User: A phenylalanine on a strand lies at the heart of this site on glucosamine 6-phosphate N-acetyltransferase from Hymenoptera. How does my 88-residue minibinder meet it?

Target: MSKAQEKFLLNDEVNLFNPTILERLSLPPTDGLFIRPLRSTDYEKGFLVLLSQLTDVGNVTKEQFLNKFYSMKTAGGYFIVVIEDIYTEKVIACATLVVEQKFIHNCGVRGRLEDVVVNNSYRGKSLGKLVVTIIMQLSHHFHCYKLSLDCTDRLVPFYENIGFKREPNNANHLNMRFPNDNVNEQSHL

Starting binder: MSPPDELMRILLQRNPGLLYDMRLALRQGVFGEYIAQMAARLELITDEEARALFDELRRASPEGREEVLARIAEILRERVRAERRARR

Modelled complex:
Amino acid sequence: MSKAQEKFLLNDEVNLFNPTILERLSLPPTDGLFIRPLRSTDYEKGFLVLLSQLTDVGNVTKEQFLNKFYSMKTAGGYFIVVIEDIYTEKVIACATLVVEQKFIHNCGVRGRLEDVVVNNSYRGKSLGKLVVTIIMQLSHHFHCYKLSLDCTDRLVPFYENIGFKREPNNANHLNMRFPNDNVNEQSHL
Amino acid sequence: MSPPDELMRILLQRNPGLLYDMRLALRQGVFGEYIAQMAARLELITDEEARALFDELRRASPEGREEVLARIAEILRERVRAERRARR
């Protein structure tokens, strides 16, 4: 009884954004792949494990995942698209569009492409191109005046083949890193 | 009623929030798999039954997938009826 109720409640799927936006896109045929928004149930489908291939994720609990999920949903402007292998029920690729509100460009919006990752076991299926193409179509749907990304030099040909352009004389990538004095801080929860 | 329409009706009675997800899955050609997944989560079928349906759908021709959808609709219809009879 309690476990069954908990399973049902925890498995109610809430989409990060309205999936009808994806219905308007021109998507190529898929073979057992389900392209959809990030969902509140994606913690169990390996979303954080997938992201760990890209960068340091840390020890994220389900509660922390859900708090961040709903914070992004409430804020708006975060469009995390995932690809699920429907037979394994695992998230195997993702990409994020961040839509930034601007006063410049006639009160326009700017898109940022972030967090592109494909499960290593799914290489050779052009899934990287697929998720980036989905983000490009979303950017067009929102009337973004541009879609921007940062990448290593090695990935520049990949993005140029998709249609991105290097901007000449405008490529100073500057960071200010803040020391993480609490890198080993234990959760207070 | 077509099998997709009937399946949507059955699942919407359990969770109205599934409407747009089901439409998205239908458009992408993974409707049967999505329905089997949700039916298992709603405990209308077992995980083993869902896996068997996945295997059938993976192997099916486009025409065969429609036959599998019709059978899923019959399965879920029977399970809903059995559930109602057991409420006493």

Model: That is target Phe34, and the binder's second and third helices surround it with Leu24, Ala25, Gln28, Val30 and Tyr34. Helix 2 also reaches target Glu23, while helices 3 and 4 meet target Tyr87. All structures and outcomes here are computed, not measured.

User: What does Tyr20Leu/Arg58Asn do?

Model: This candidate ranks worse than the start. In helix 2, Tyr20 covers target Pro19 and Thr20, but leucine reaches only Thr20. In helix 4, Arg58 rests on target Tyr87, whereas asparagine just grazes target Asp31. Either shorter side chain could be responsible.

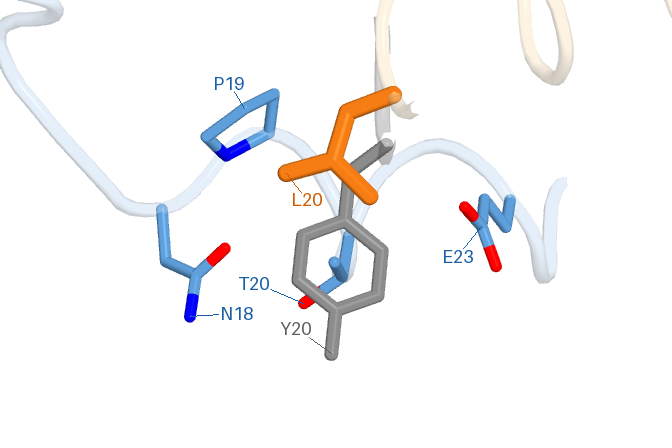
Tyr20Leu, with the old side chain gray, the new one orange, and target Asn18, Pro19, Thr20 and Glu23 blue. These views use one predicted model apiece and draw its polar contacts as dashes; only those that persist from model to model count as bonds in the text.

User: And Arg27Ala, in helix 2?

Model: It ranks far worse. Arg27 lies against target Glu23 and hydrogen-bonds to its backbone. Alanine has neither the reach nor a side-chain donor, which may explain why the binder can no longer be placed reliably.

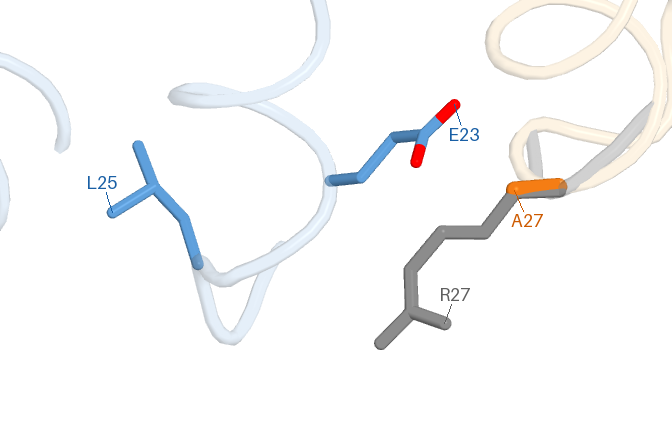
Arg27Ala overlaid on the earlier pose, near target Glu23 and Leu25.

User: What about Arg41Tyr, in helix 3?

Model: That ranks far worse too. Arg41 forms a salt bridge with target Glu13, despite sitting near the positive target Lys45. With tyrosine the binding arrangement is uncertain, possibly because a neutral ring cannot replace that charge pairing.

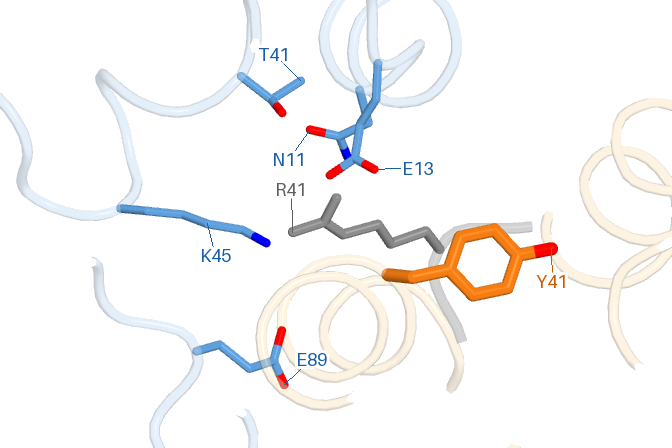
Arg41Tyr overlaid on the earlier pose, near target Glu13, Lys45 and Glu89.

User: How does Gln37Met fare in the same helix?

Model: It ranks far better and becomes the best design so far. Glutamine hydrogen-bonds to target Glu84 and Glu89, while methionine settles against target Ile86 and Tyr87. A flexible, nonpolar side chain probably suits that hydrophobic patch. The binder also shifts, bringing its Met38 onto target Leu10 and its Arg51 onto target Tyr87. Met37 carries forward.

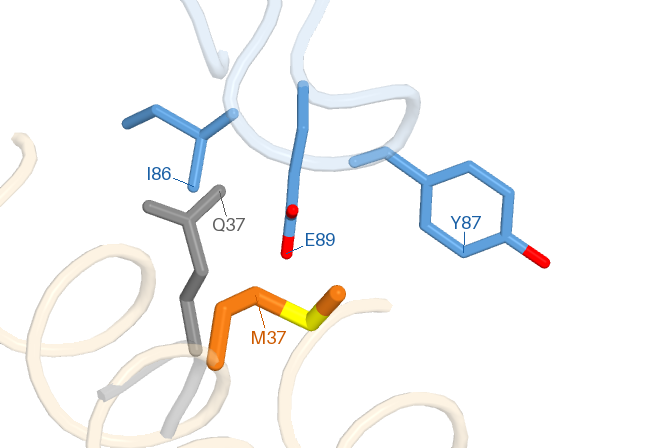
Gln37Met near target Ile86, Tyr87 and Glu89, with the old binder overlaid on the new pose.

User: Suppose that design takes Arg23Lys/Arg41Gln.

Model: The candidate ranks far worse. Lys23 in helix 2 still touches target Glu23 but loses arginine's salt bridge. Arg41, which now pairs with target Glu89 and touches target Leu10, gives way to a glutamine that only skims the surface. The binder moves, and its Met37 leaves target Tyr87. Either lost bridge might matter.

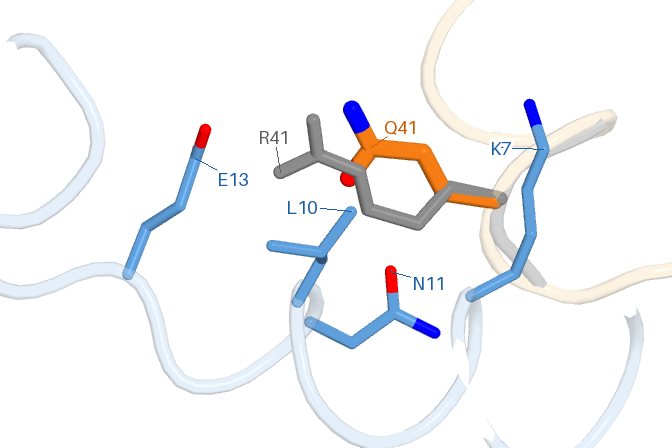
Arg41Gln near target Lys7, Leu10, Asn11 and Glu13, with the old binder overlaid on the new pose.

User: What happens with Tyr20Gln?

Model: It ranks about level with the best design so far and is not kept. Glutamine holds on to target Pro19 while releasing Thr20, so an aromatic ring seems dispensable here.

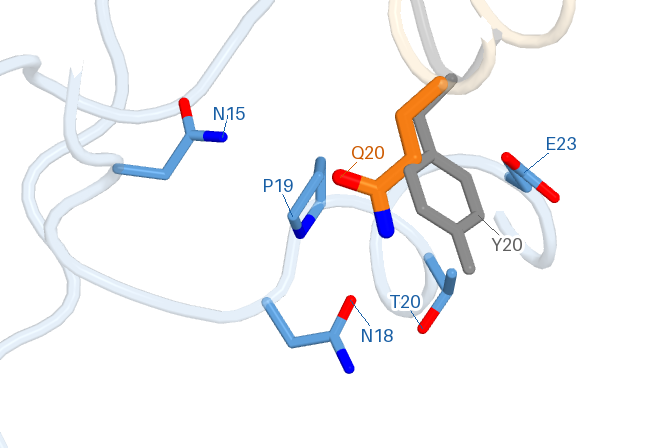
Tyr20Gln beside target Pro19, Thr20 and Glu23.

User: And Glu83Asp, in helix 5?

Model: The ranking is essentially unchanged, and Glu83 stays. Neither acid makes lasting contact with the target. Binder Met38 loses touch with target Leu10, at no apparent cost.

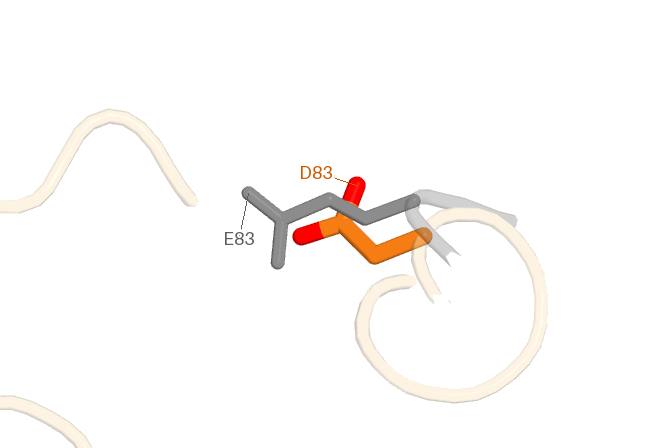
Glu83Asp, with no target residue close enough to draw.

User: What about Ala50Gly, in helix 4?

Model: It ranks far worse. Neither residue steadily touches the target, so direct contacts do not explain this. Glycine may loosen the helix, and elsewhere binder Glu33 moves near the similarly charged target Asp31.

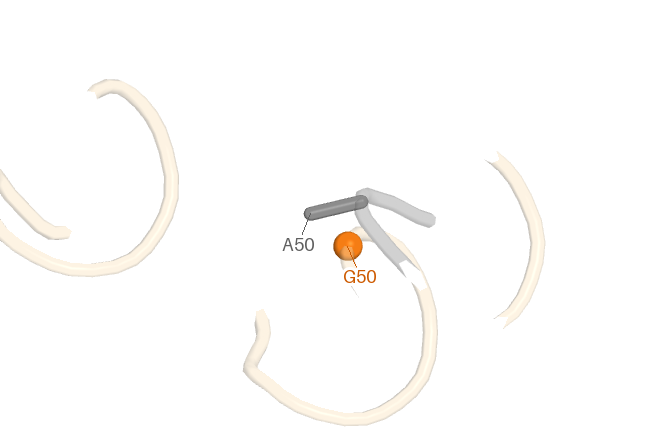
Ala50Gly, with no target residue within drawing range.

User: How does Gln28Phe/Tyr34Phe compare?

Model: This pair ranks far worse than the best design so far. Binder Gln28 hydrogen-bonds to the target backbone at Thr30 and Ile35. Phenylalanine there still touches target Leu27 and Ile35, but loses those bonds and the contact with target Phe34. Binder position 34 stays against target Phe34 without its hydroxyl, and the overall pose shifts. The lost bonds are a plausible cause, though neither replacement is tested alone.

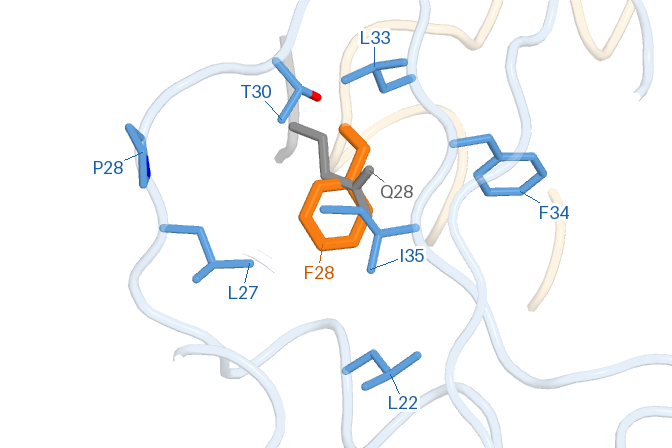
Gln28Phe among target Leu27, Thr30, Phe34 and Ile35.

User: What does Arg14Tyr do in helix 1?

Model: It ranks worse. Arginine only brushes target Lys7, whereas tyrosine rests on target Gln5. Binder Asn15 gains target Phe8 as binder Met38 leaves target Leu10. These contacts offer no clear reason for the decline.

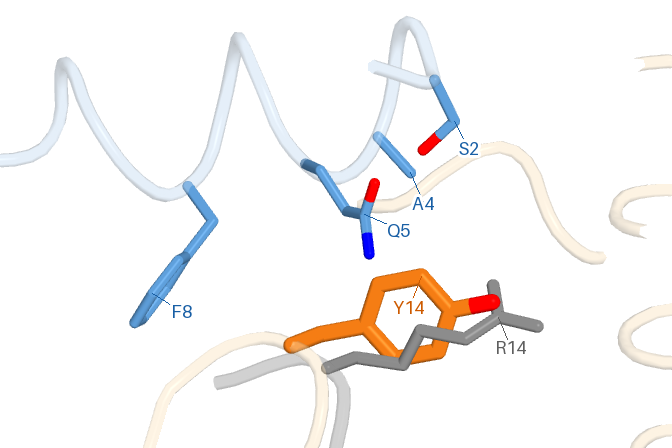
Arg14Tyr near target Ser2, Ala4, Gln5 and Phe8.

User: And Tyr34Glu, in helix 3?

Model: That candidate ranks far worse. The binder's tyrosine lies against target Phe34, and with glutamate no dependable pose emerges. A charged carboxylate is probably a poor substitute for a ring on this nonpolar surface.

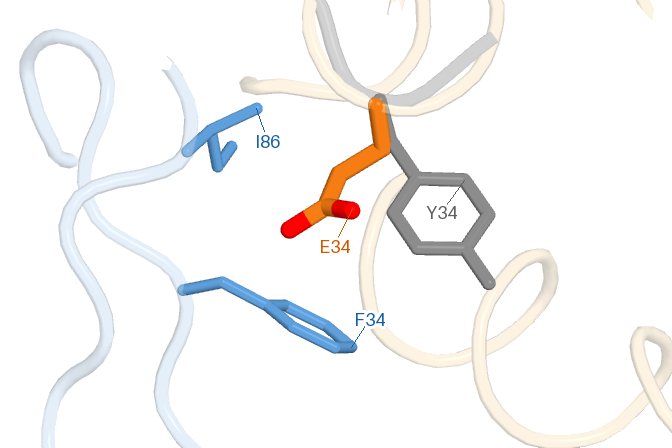
Tyr34Glu overlaid on the earlier pose, near target Phe34 and Ile86.

User: What comes of Val30Thr, also in helix 3?

Model: Threonine ranks worse. It keeps valine's contact with target Ile86 and trades packing against target Gly32 for a hydrogen bond to its backbone. However, binder Gln28 slips off target Leu27 and Phe34, and binder Met37 off target Tyr87. The new bond apparently does not repay the lost packing.

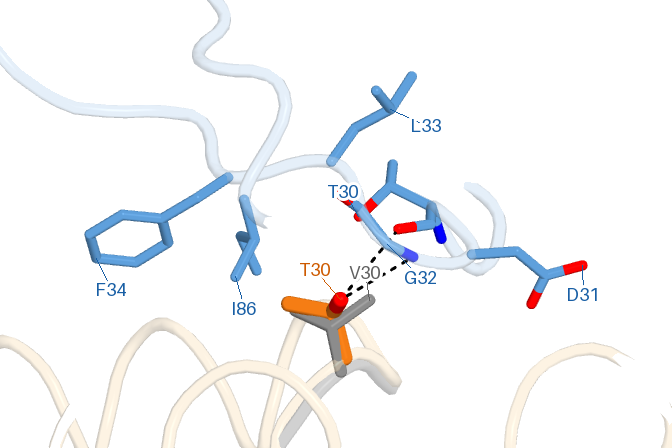
Val30Thr beside target Gly32, Phe34 and Ile86.

User: How about Arg58Ile?

Model: It ranks about the same, so Arg58 remains. In the best design so far, arginine forms a salt bridge with target Asp31, while isoleucine hardly reaches Asp31 and Gly32. That bridge may be worth little, or a new hydrogen bond from binder Arg51 to the backbone of target Tyr87 may compensate.

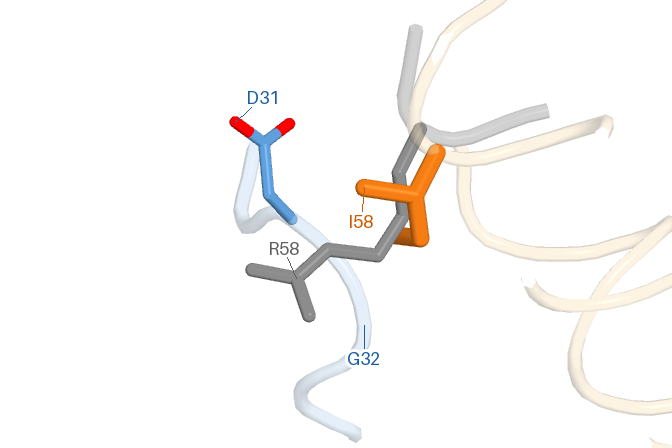
Arg58Ile near target Asp31 and Gly32.

User: And Arg27His/Arg58Tyr?

Model: Together they rank far worse. Arg27 hydrogen-bonds to the target backbone at Glu23 and Leu25, and Arg58 pairs with target Asp31. With both replaced, the binder's placement is unreliable. The earlier single replacements point toward position 27, where histidine may be too short, but tyrosine could contribute.

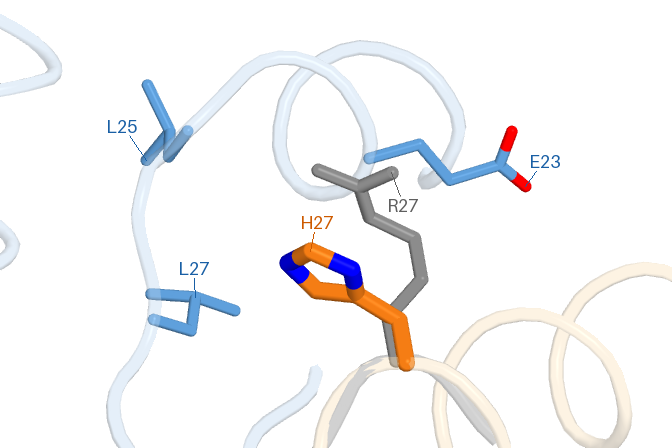
Arg27His overlaid on the earlier pose, near target Glu23, Leu25 and Leu27.

User: What does Met38Lys/Arg51His give?

Model: It ranks better, and both replacements are kept. In helix 3, Lys38 gives up methionine's contact with target Leu10 and sits near target Lys45, while binder Arg41 is no longer close to that positive charge. In helix 4, His51 rests on target Tyr87 as arginine did. Its ring may suit that aromatic neighbor, but the contacts do not clearly explain the gain, and neither replacement can take sole credit.

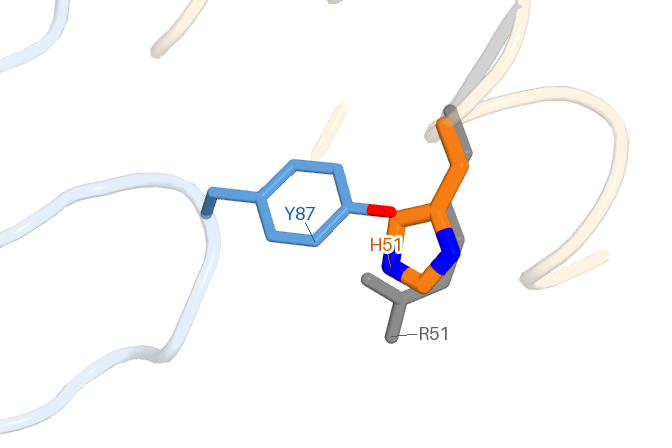
Arg51His beside target Tyr87.

User: Which design is best overall?

Model: The one carrying Gln37Met/Met38Lys/Arg51His. It ranks far better than the start, and its interface is predicted with confidence.

Final binder: MSPPDELMRILLQRNPGLLYDMRLALRQGVFGEYIAMKAARLELITDEEAHALFDELRRASPEGREEVLARIAEILRERVRAERRARR

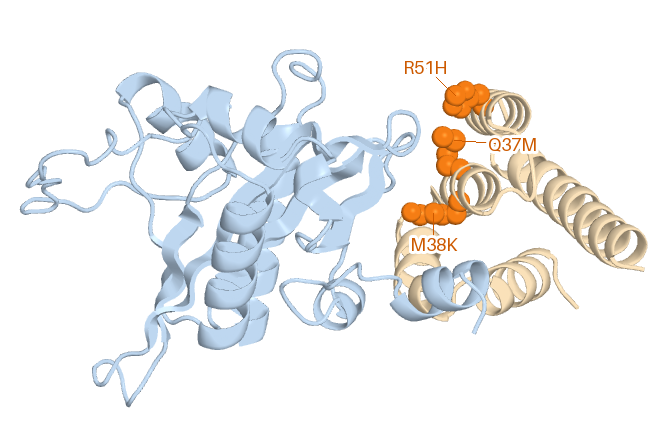
The final complex, with the target pale blue, the binder pale orange, and side chains that differ from the start as orange spheres.

User: So what does this target want from a binder?

Model: The predictions favor nonpolar cover for target Phe34, Ile86 and Tyr87. Binder Leu24, Ala25 and aromatic Tyr34 meet the phenylalanine, while Val30, Met37, His51 and Phe54 line the patch at target Ile86 and Tyr87. Methionine at 37 is the clearest single gain.

They also favor long polar side chains around that core: binder Arg27 and probably Gln28 to hydrogen-bond with the target backbone, and Arg41 and possibly Arg23 to pair with target glutamates. Binder positions 20, 58 and 83 tolerate at least some change.

They disfavor shortening Arg27, neutralizing Arg41, putting a hydroxyl at binder position 30 or an acid at 34, and placing tyrosine at 14 or glycine at 50, even though that last position has no steady contact with the target.